# Varying a helical minibinder against toxin YoeB

The site considered here on the bacterial toxin YoeB poses a problem of mixed chemistry. Aromatic rings and prolines lie beside amide side chains and exposed backbone, so a binder has to cover nonpolar surface while compensating any polar groups it takes away from water.

Target sequence: MEIFLTEEFQKRYQELPKTIQRKAEKRENLFHQNPFHPSLHTEKIEPKGKEVWSFRIDKRYRIFFRFIDGGKTLFLTVGPHDWIYKIRF

Starting binder, 90 residues: LLKKVKKELREAYVEYAKKARDYLSSDAYKAAAGSEAAVQKAKSKIVEEFIGSLNTIVAKAYHKLSDDEKVQISALMDKLQAGVKKILNQ

Folding the sequences together gives this model.
Amino acid sequence: MEIFLTEEFQKRYQELPKTIQRKAEKRENLFHQNPFHPSLHTEKIEPKGKEVWSFRIDKRYRIFFRFIDGGKTLFLTVGPHDWIYKIRF
Amino acid sequence: LLKKVKKELREAYVEYAKKARDYLSSDAYKAAAGSEAAVQKAKSKIVEEFIGSLNTIVAKAYHKLSDDEKVQISALMDKLQAGVKKILNQ
């Protein structure tokens, strides 16, 4: 699938520790093949009407994304796991 | 719900398997045969579009599936993707 990155995602990605960036690359490769692979723990976050999903980099960090028209994917941001409860889109 | 999702995934496979075979028989493929990069780019585009189609189907129903159903759907997605890649010899 084709993946697009927002400016916010790119900025926050660059702010991650290098070790987390390397983990994210591996997780993104798996996501590119199958975003619903069980190890990614892909979830649609509340409120579900916003159509925002996340998948796991590790216990600490998740990538937040949206599926968009044409079978494409948009990475919205990356940040700590607890952003599931705090972030608004 | 599971049977409906599986049916839709298999229907997408039939469509993209045909696209893959049609590409390999096309004048565009024959014209590009001297450029490995152009051939791989075209094949990758077919695979990427197929994966996107599968993802669209699954995303609509995913939160309604049980854990066991999610595992079955994920495995089917991998199998169908491998099938299209095999047609394209990737």

All structures and outcomes here come from computed predictions of the interface, with no affinity measured. Substitutions are always in the binder, and target residues are identified as such.

## 1. H63Y

H63Y ranks far lower than the starting design. H63, on helix 3, has no consistent target contact, and the mutant cannot be placed on the target with confidence, so the contacts offer no explanation. The start remains the running best.

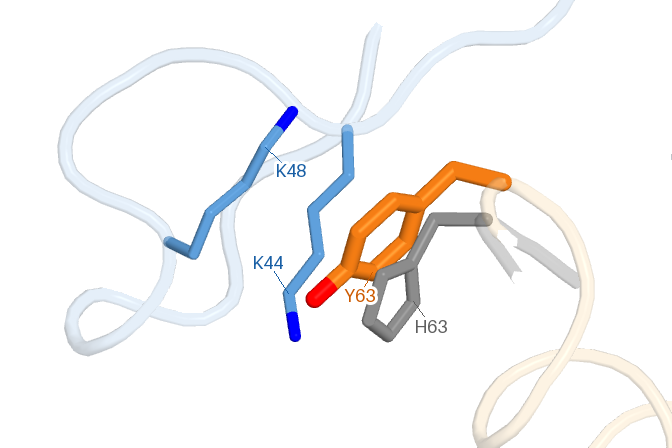
H63Y near target K44 and K48, with the old side chain in gray, the new one in orange and target residues in blue. Throughout, dashed lines are the polar contacts of just the one model drawn; the text goes by what most predictions agree on, which may be fewer bonds.

## 2. E48N

E48N is predicted to be advantageous and becomes the running best. The glutamate on helix 3 only grazes target M1 and H32, whereas asparagine packs against M1 and hydrogen bonds to its backbone. A shorter, neutral side chain probably suits this spot because it can reach the backbone without partly burying a charge.

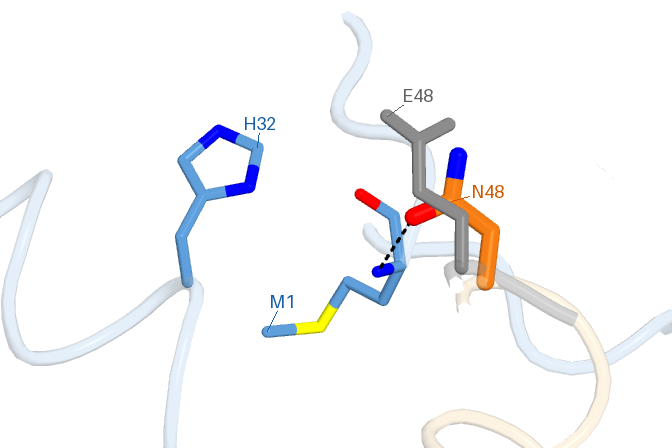
E48N with target M1 and H32.

## 3. M77Q

Computed binding goes down with M77Q, so methionine stays. From helix 4, M77 rests against target N34 and F36, which glutamine hardly reaches. Binder N55 also loses its packing against target F67. The amide is likely a poor substitute for a flexible, nonpolar thioether beside an aromatic ring.

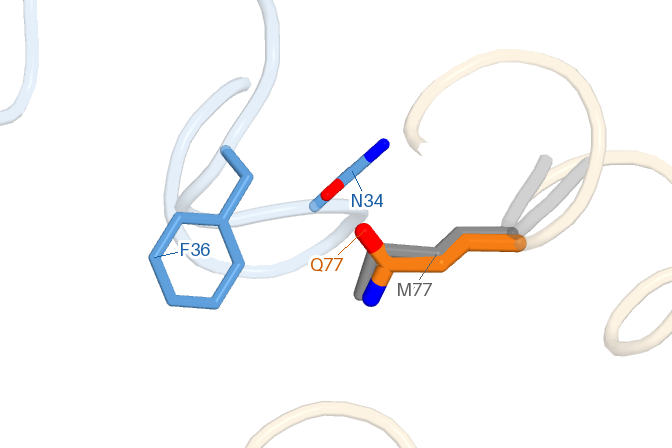
M77Q with target N34 and F36.

## 4. Q81N

Q81N outperforms the running best in silico and is carried forward. Glutamine on helix 4 hydrogen bonds to the backbone of target Q33, while the shorter asparagine makes only marginal contact with that residue. The improvement comes despite a lost hydrogen bond, and the contacts do not account for it.

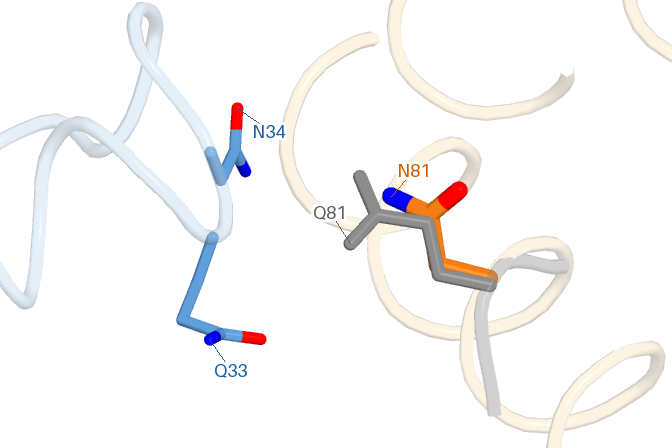
Q81N with target Q33 and N34.

## 5. I51Q

I51Q ranks higher, making E48N+I51Q+Q81N the running best. Isoleucine on helix 3 merely brushes target M1, H32 and Q33. Glutamine packs against M1 and hydrogen bonds to the backbones of M1 and H32. The gain plausibly comes from giving exposed backbone a polar partner, which a hydrocarbon side chain cannot be.

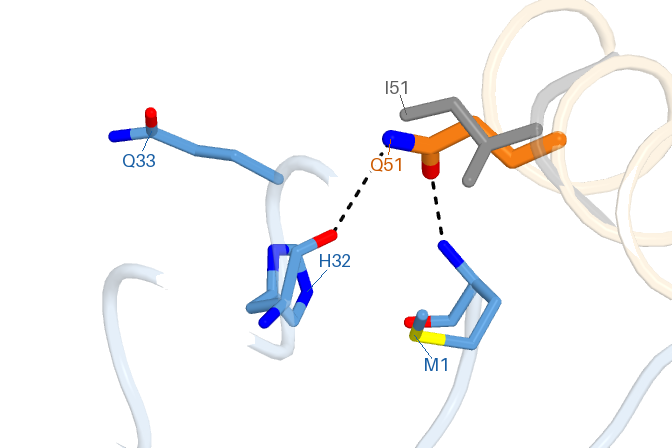
I51Q with target M1, H32 and Q33.

## 6. N55M

N55M is predicted to be severely damaging and is dropped. Asparagine on helix 3 lies against target P35 and F67, and methionine extends that packing to target M1 and G71. However, binder Q51 loses its packing against M1 and its hydrogen bond to the target H32 backbone. The longer side chain appears to gain its contacts by displacing a neighbor one helical turn away.

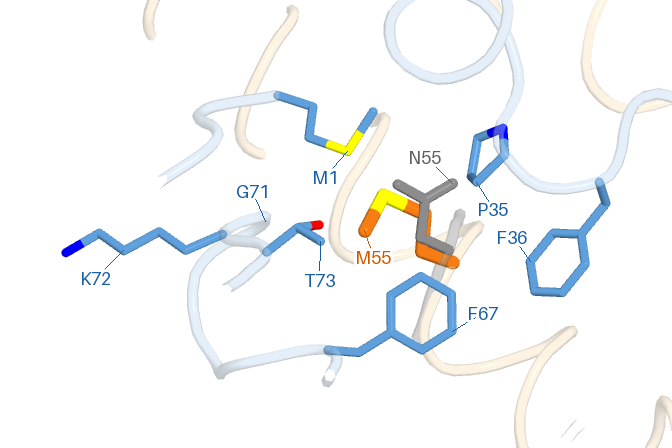
N55M with target M1, P35, F36, F67, G71, K72 and T73.

## 7. N81H

N81H ranks about level with the running best, which keeps asparagine. Where N81 skims target Q33, histidine packs against it and hydrogen bonds to its backbone, and binder Q51 gains a bond to that backbone too. Since glutamine at position 81 also makes this bond without benefit, it seems to be worth little overall.

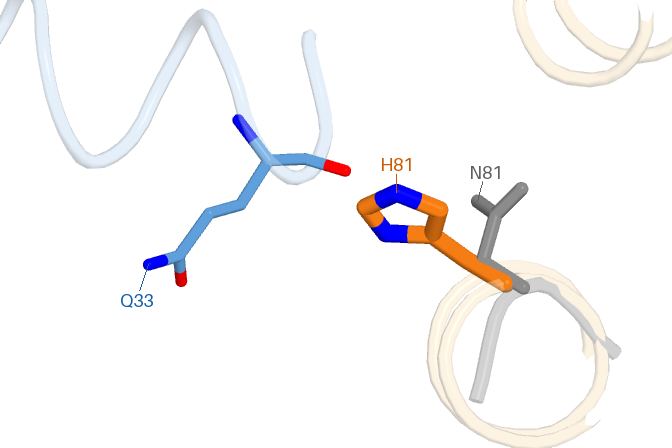
N81H with target Q33.

## 8. A59L

Computed binding falls sharply with A59L, and alanine is retained. Both side chains reach from helix 3 to target W53 and F67. With leucine, though, binder N55 loses its packing against F67, and binder Q51 its bond to the target H32 backbone. Alanine probably already fills the space against these rings, so extra bulk may push the helix out of position.

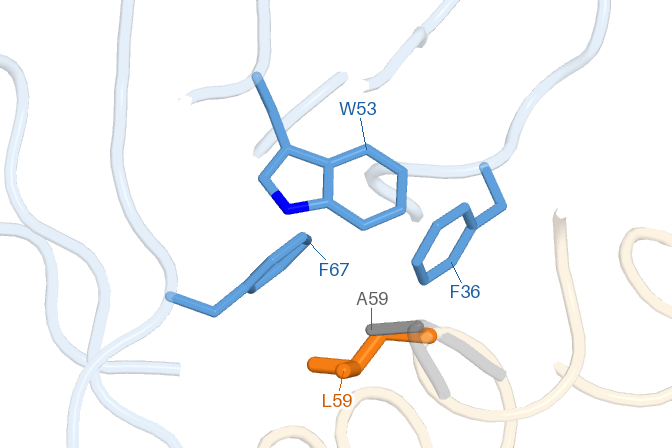
A59L with target F36, W53 and F67.

## 9. N48S

N48S is predicted to be tolerated, with no clear gain, so N48 stays. Serine preserves the packing and backbone hydrogen bond at target M1 and adds a bond to the backbone of target E2. Either small, neutral polar residue seems able to serve the target's N terminus.

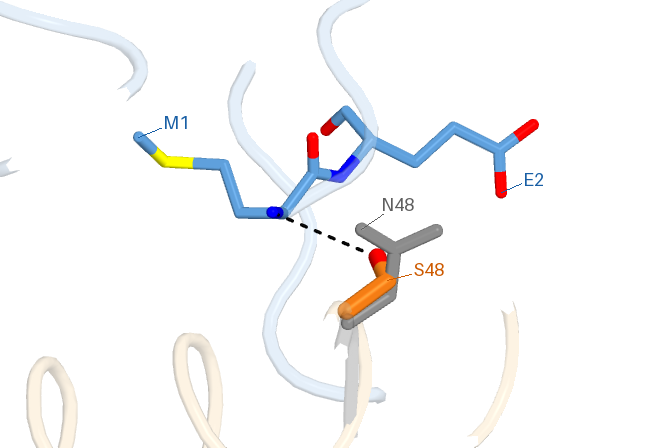
N48S with target M1 and E2.

## 10. N55S

N55S underperforms in silico and is set aside. Asparagine's packing against target P35 and F67 gives way to glancing contacts with those residues and with target M1 and F36. Binder Q51 loses its bond to the target H32 backbone. Elsewhere, binder M77 gains packing against target N34, and binder N81 a bond to the target Q33 backbone. These apparently cannot compensate for a side chain too short to fill its site.

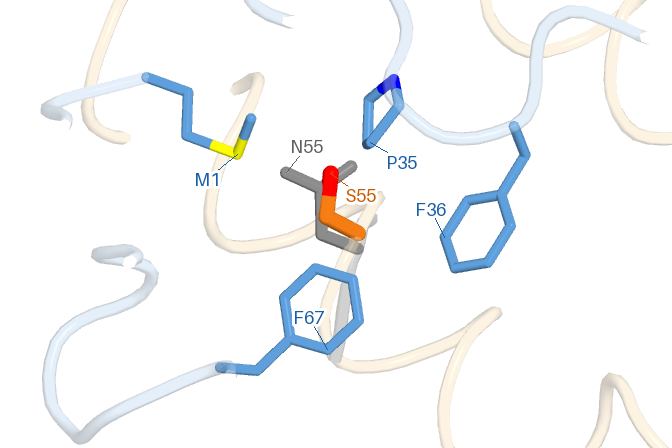
N55S with target M1, P35, F36 and F67.

## 11. K64R

K64R leaves computed binding essentially unchanged and is not adopted. Although position 64 is on helix 3, neither side chain keeps a contact with the target. A neutral result fits an exchange that preserves positive charge outside the interface.

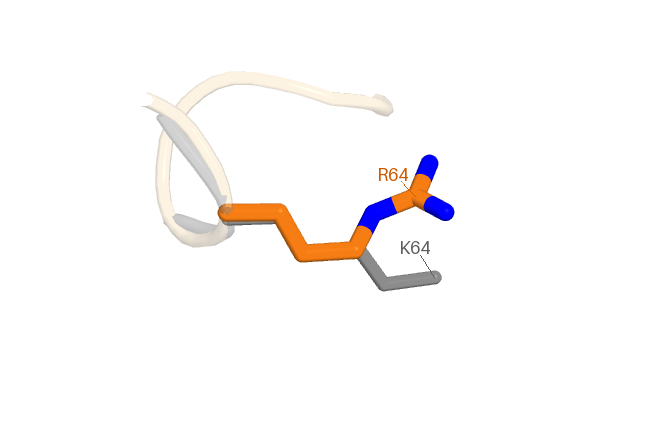
K64R, with no target residue close enough to be drawn.

## 12. A59V

A59V ranks lower, so alanine again stays. Valine keeps contact with target F67 but trades target W53 for F36. Packing is also lost between binder N55 and target F67, and between binder S74 and target P38. Taken with leucine, this suggests that even modest added bulk disturbs how the helices sit, although valine costs less.

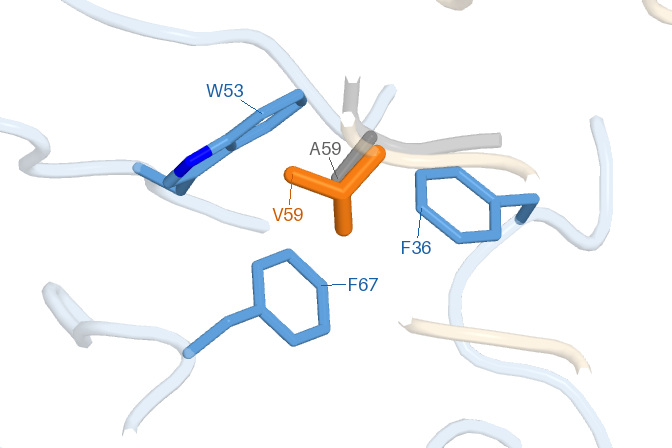
A59V with target F36, W53 and F67.

## 13. Y62K

Y62K underperforms by a wide margin in silico and is discarded. Tyrosine on helix 3 lies against target F36 and W53. Lysine keeps F36 and hydrogen bonds to the target T42 backbone, but gives up W53, while binder S74 loses its bond to the F36 backbone. A slender, charged chain probably cannot replace a broad ring on this aromatic patch.

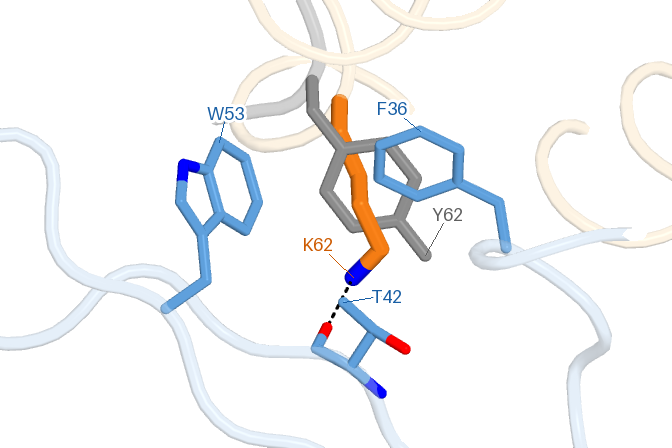
Y62K with target F36, T42 and W53.

## 14. N55F

N55F ranks far below the running best, which is unchanged. Phenylalanine keeps asparagine's contacts with target P35 and F67 and adds target M1, but binder Q51 loses its bond to the target H32 backbone. Methionine and serine cost the same bond, suggesting that asparagine's size and shape help hold Q51 in place.

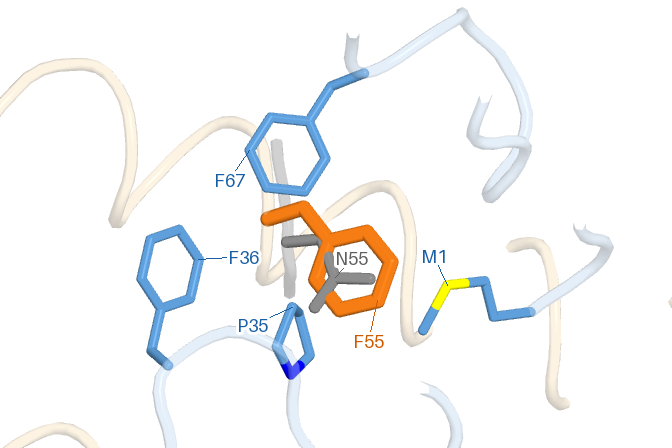
N55F with target M1, P35, F36 and F67.

## 15. E8L

E8L is predicted to make no appreciable difference, and glutamate is kept. Neither residue at this helix 1 position engages the target consistently, which probably explains why replacing a charge with a hydrocarbon matters so little to the modelled interface.

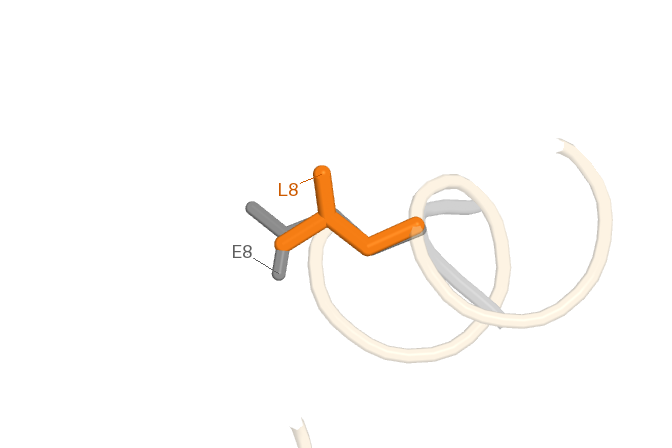
E8L, with no target residue near enough to show.

## 16. S74E

Computed binding goes down steeply with S74E, so serine remains. On helix 4, S74 hydrogen bonds to target N34 through both backbone and side chain, bonds to the target F36 backbone and packs against target P38. Glutamate retains only the bond from its own backbone to N34 and the P38 contact. Its longer, charged side chain cannot donate a hydrogen bond as a hydroxyl does, and likely fits this loop poorly.

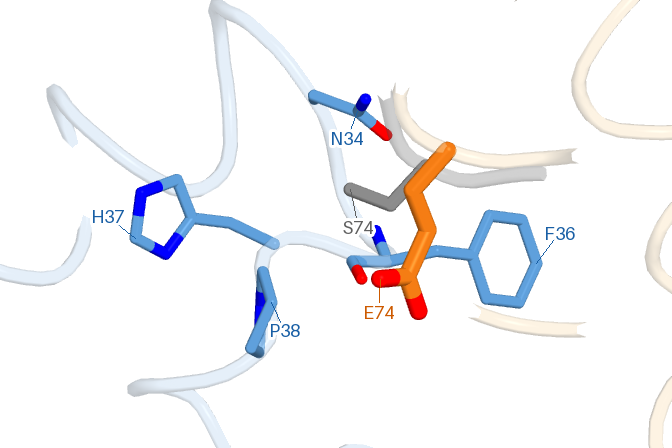
S74E with target N34, F36, H37 and P38.

## The final design and what the target wants

The overall best is E48N+I51Q+Q81N, which ranks far higher than the start and has a confidently predicted interface.

Final sequence: LLKKVKKELREAYVEYAKKARDYLSSDAYKAAAGSEAAVQKAKSKIVNEFQGSLNTIVAKAYHKLSDDEKVQISALMDKLNAGVKKILNQ

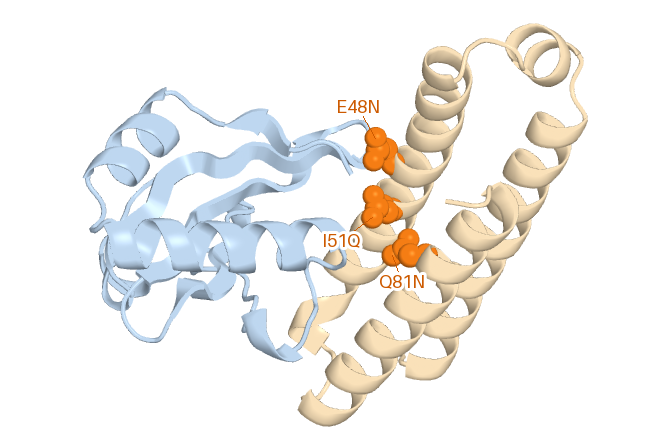
The whole final complex, with the target in pale blue, the binder in pale orange and the side chains changed by E48N+I51Q+Q81N as orange spheres.

The predictions favor close nonpolar packing from helices 3 and 4 over the target's aromatic residues. That means a ring at binder position 62 against target F36 and W53, a small alanine at 59 against target W53 and F67, and methionine at 77 against F36. Binder V58 also covers F36, though no mutant tests it.

Around this patch, they favor neutral polar side chains: asparagine or serine at 48 for the target's N terminus, glutamine at 51 for the backbones of target M1 and H32, asparagine at 55 against target P35 and F67, and serine at 74 for the loop carrying target N34 and F36. Binder D78 also hydrogen bonds to N34 but is untested. At 81, asparagine ranks above glutamine, and histidine does about as well as asparagine.

The predictions disfavor added bulk at 59, larger or smaller replacements at 55, lysine at 62, glutamate at 74, glutamine at 77 and, for unclear reasons, tyrosine at 63. Extra contacts alone are a poor guide on this surface, since a substitution that gains them can still rank lower when its neighbors lose theirs.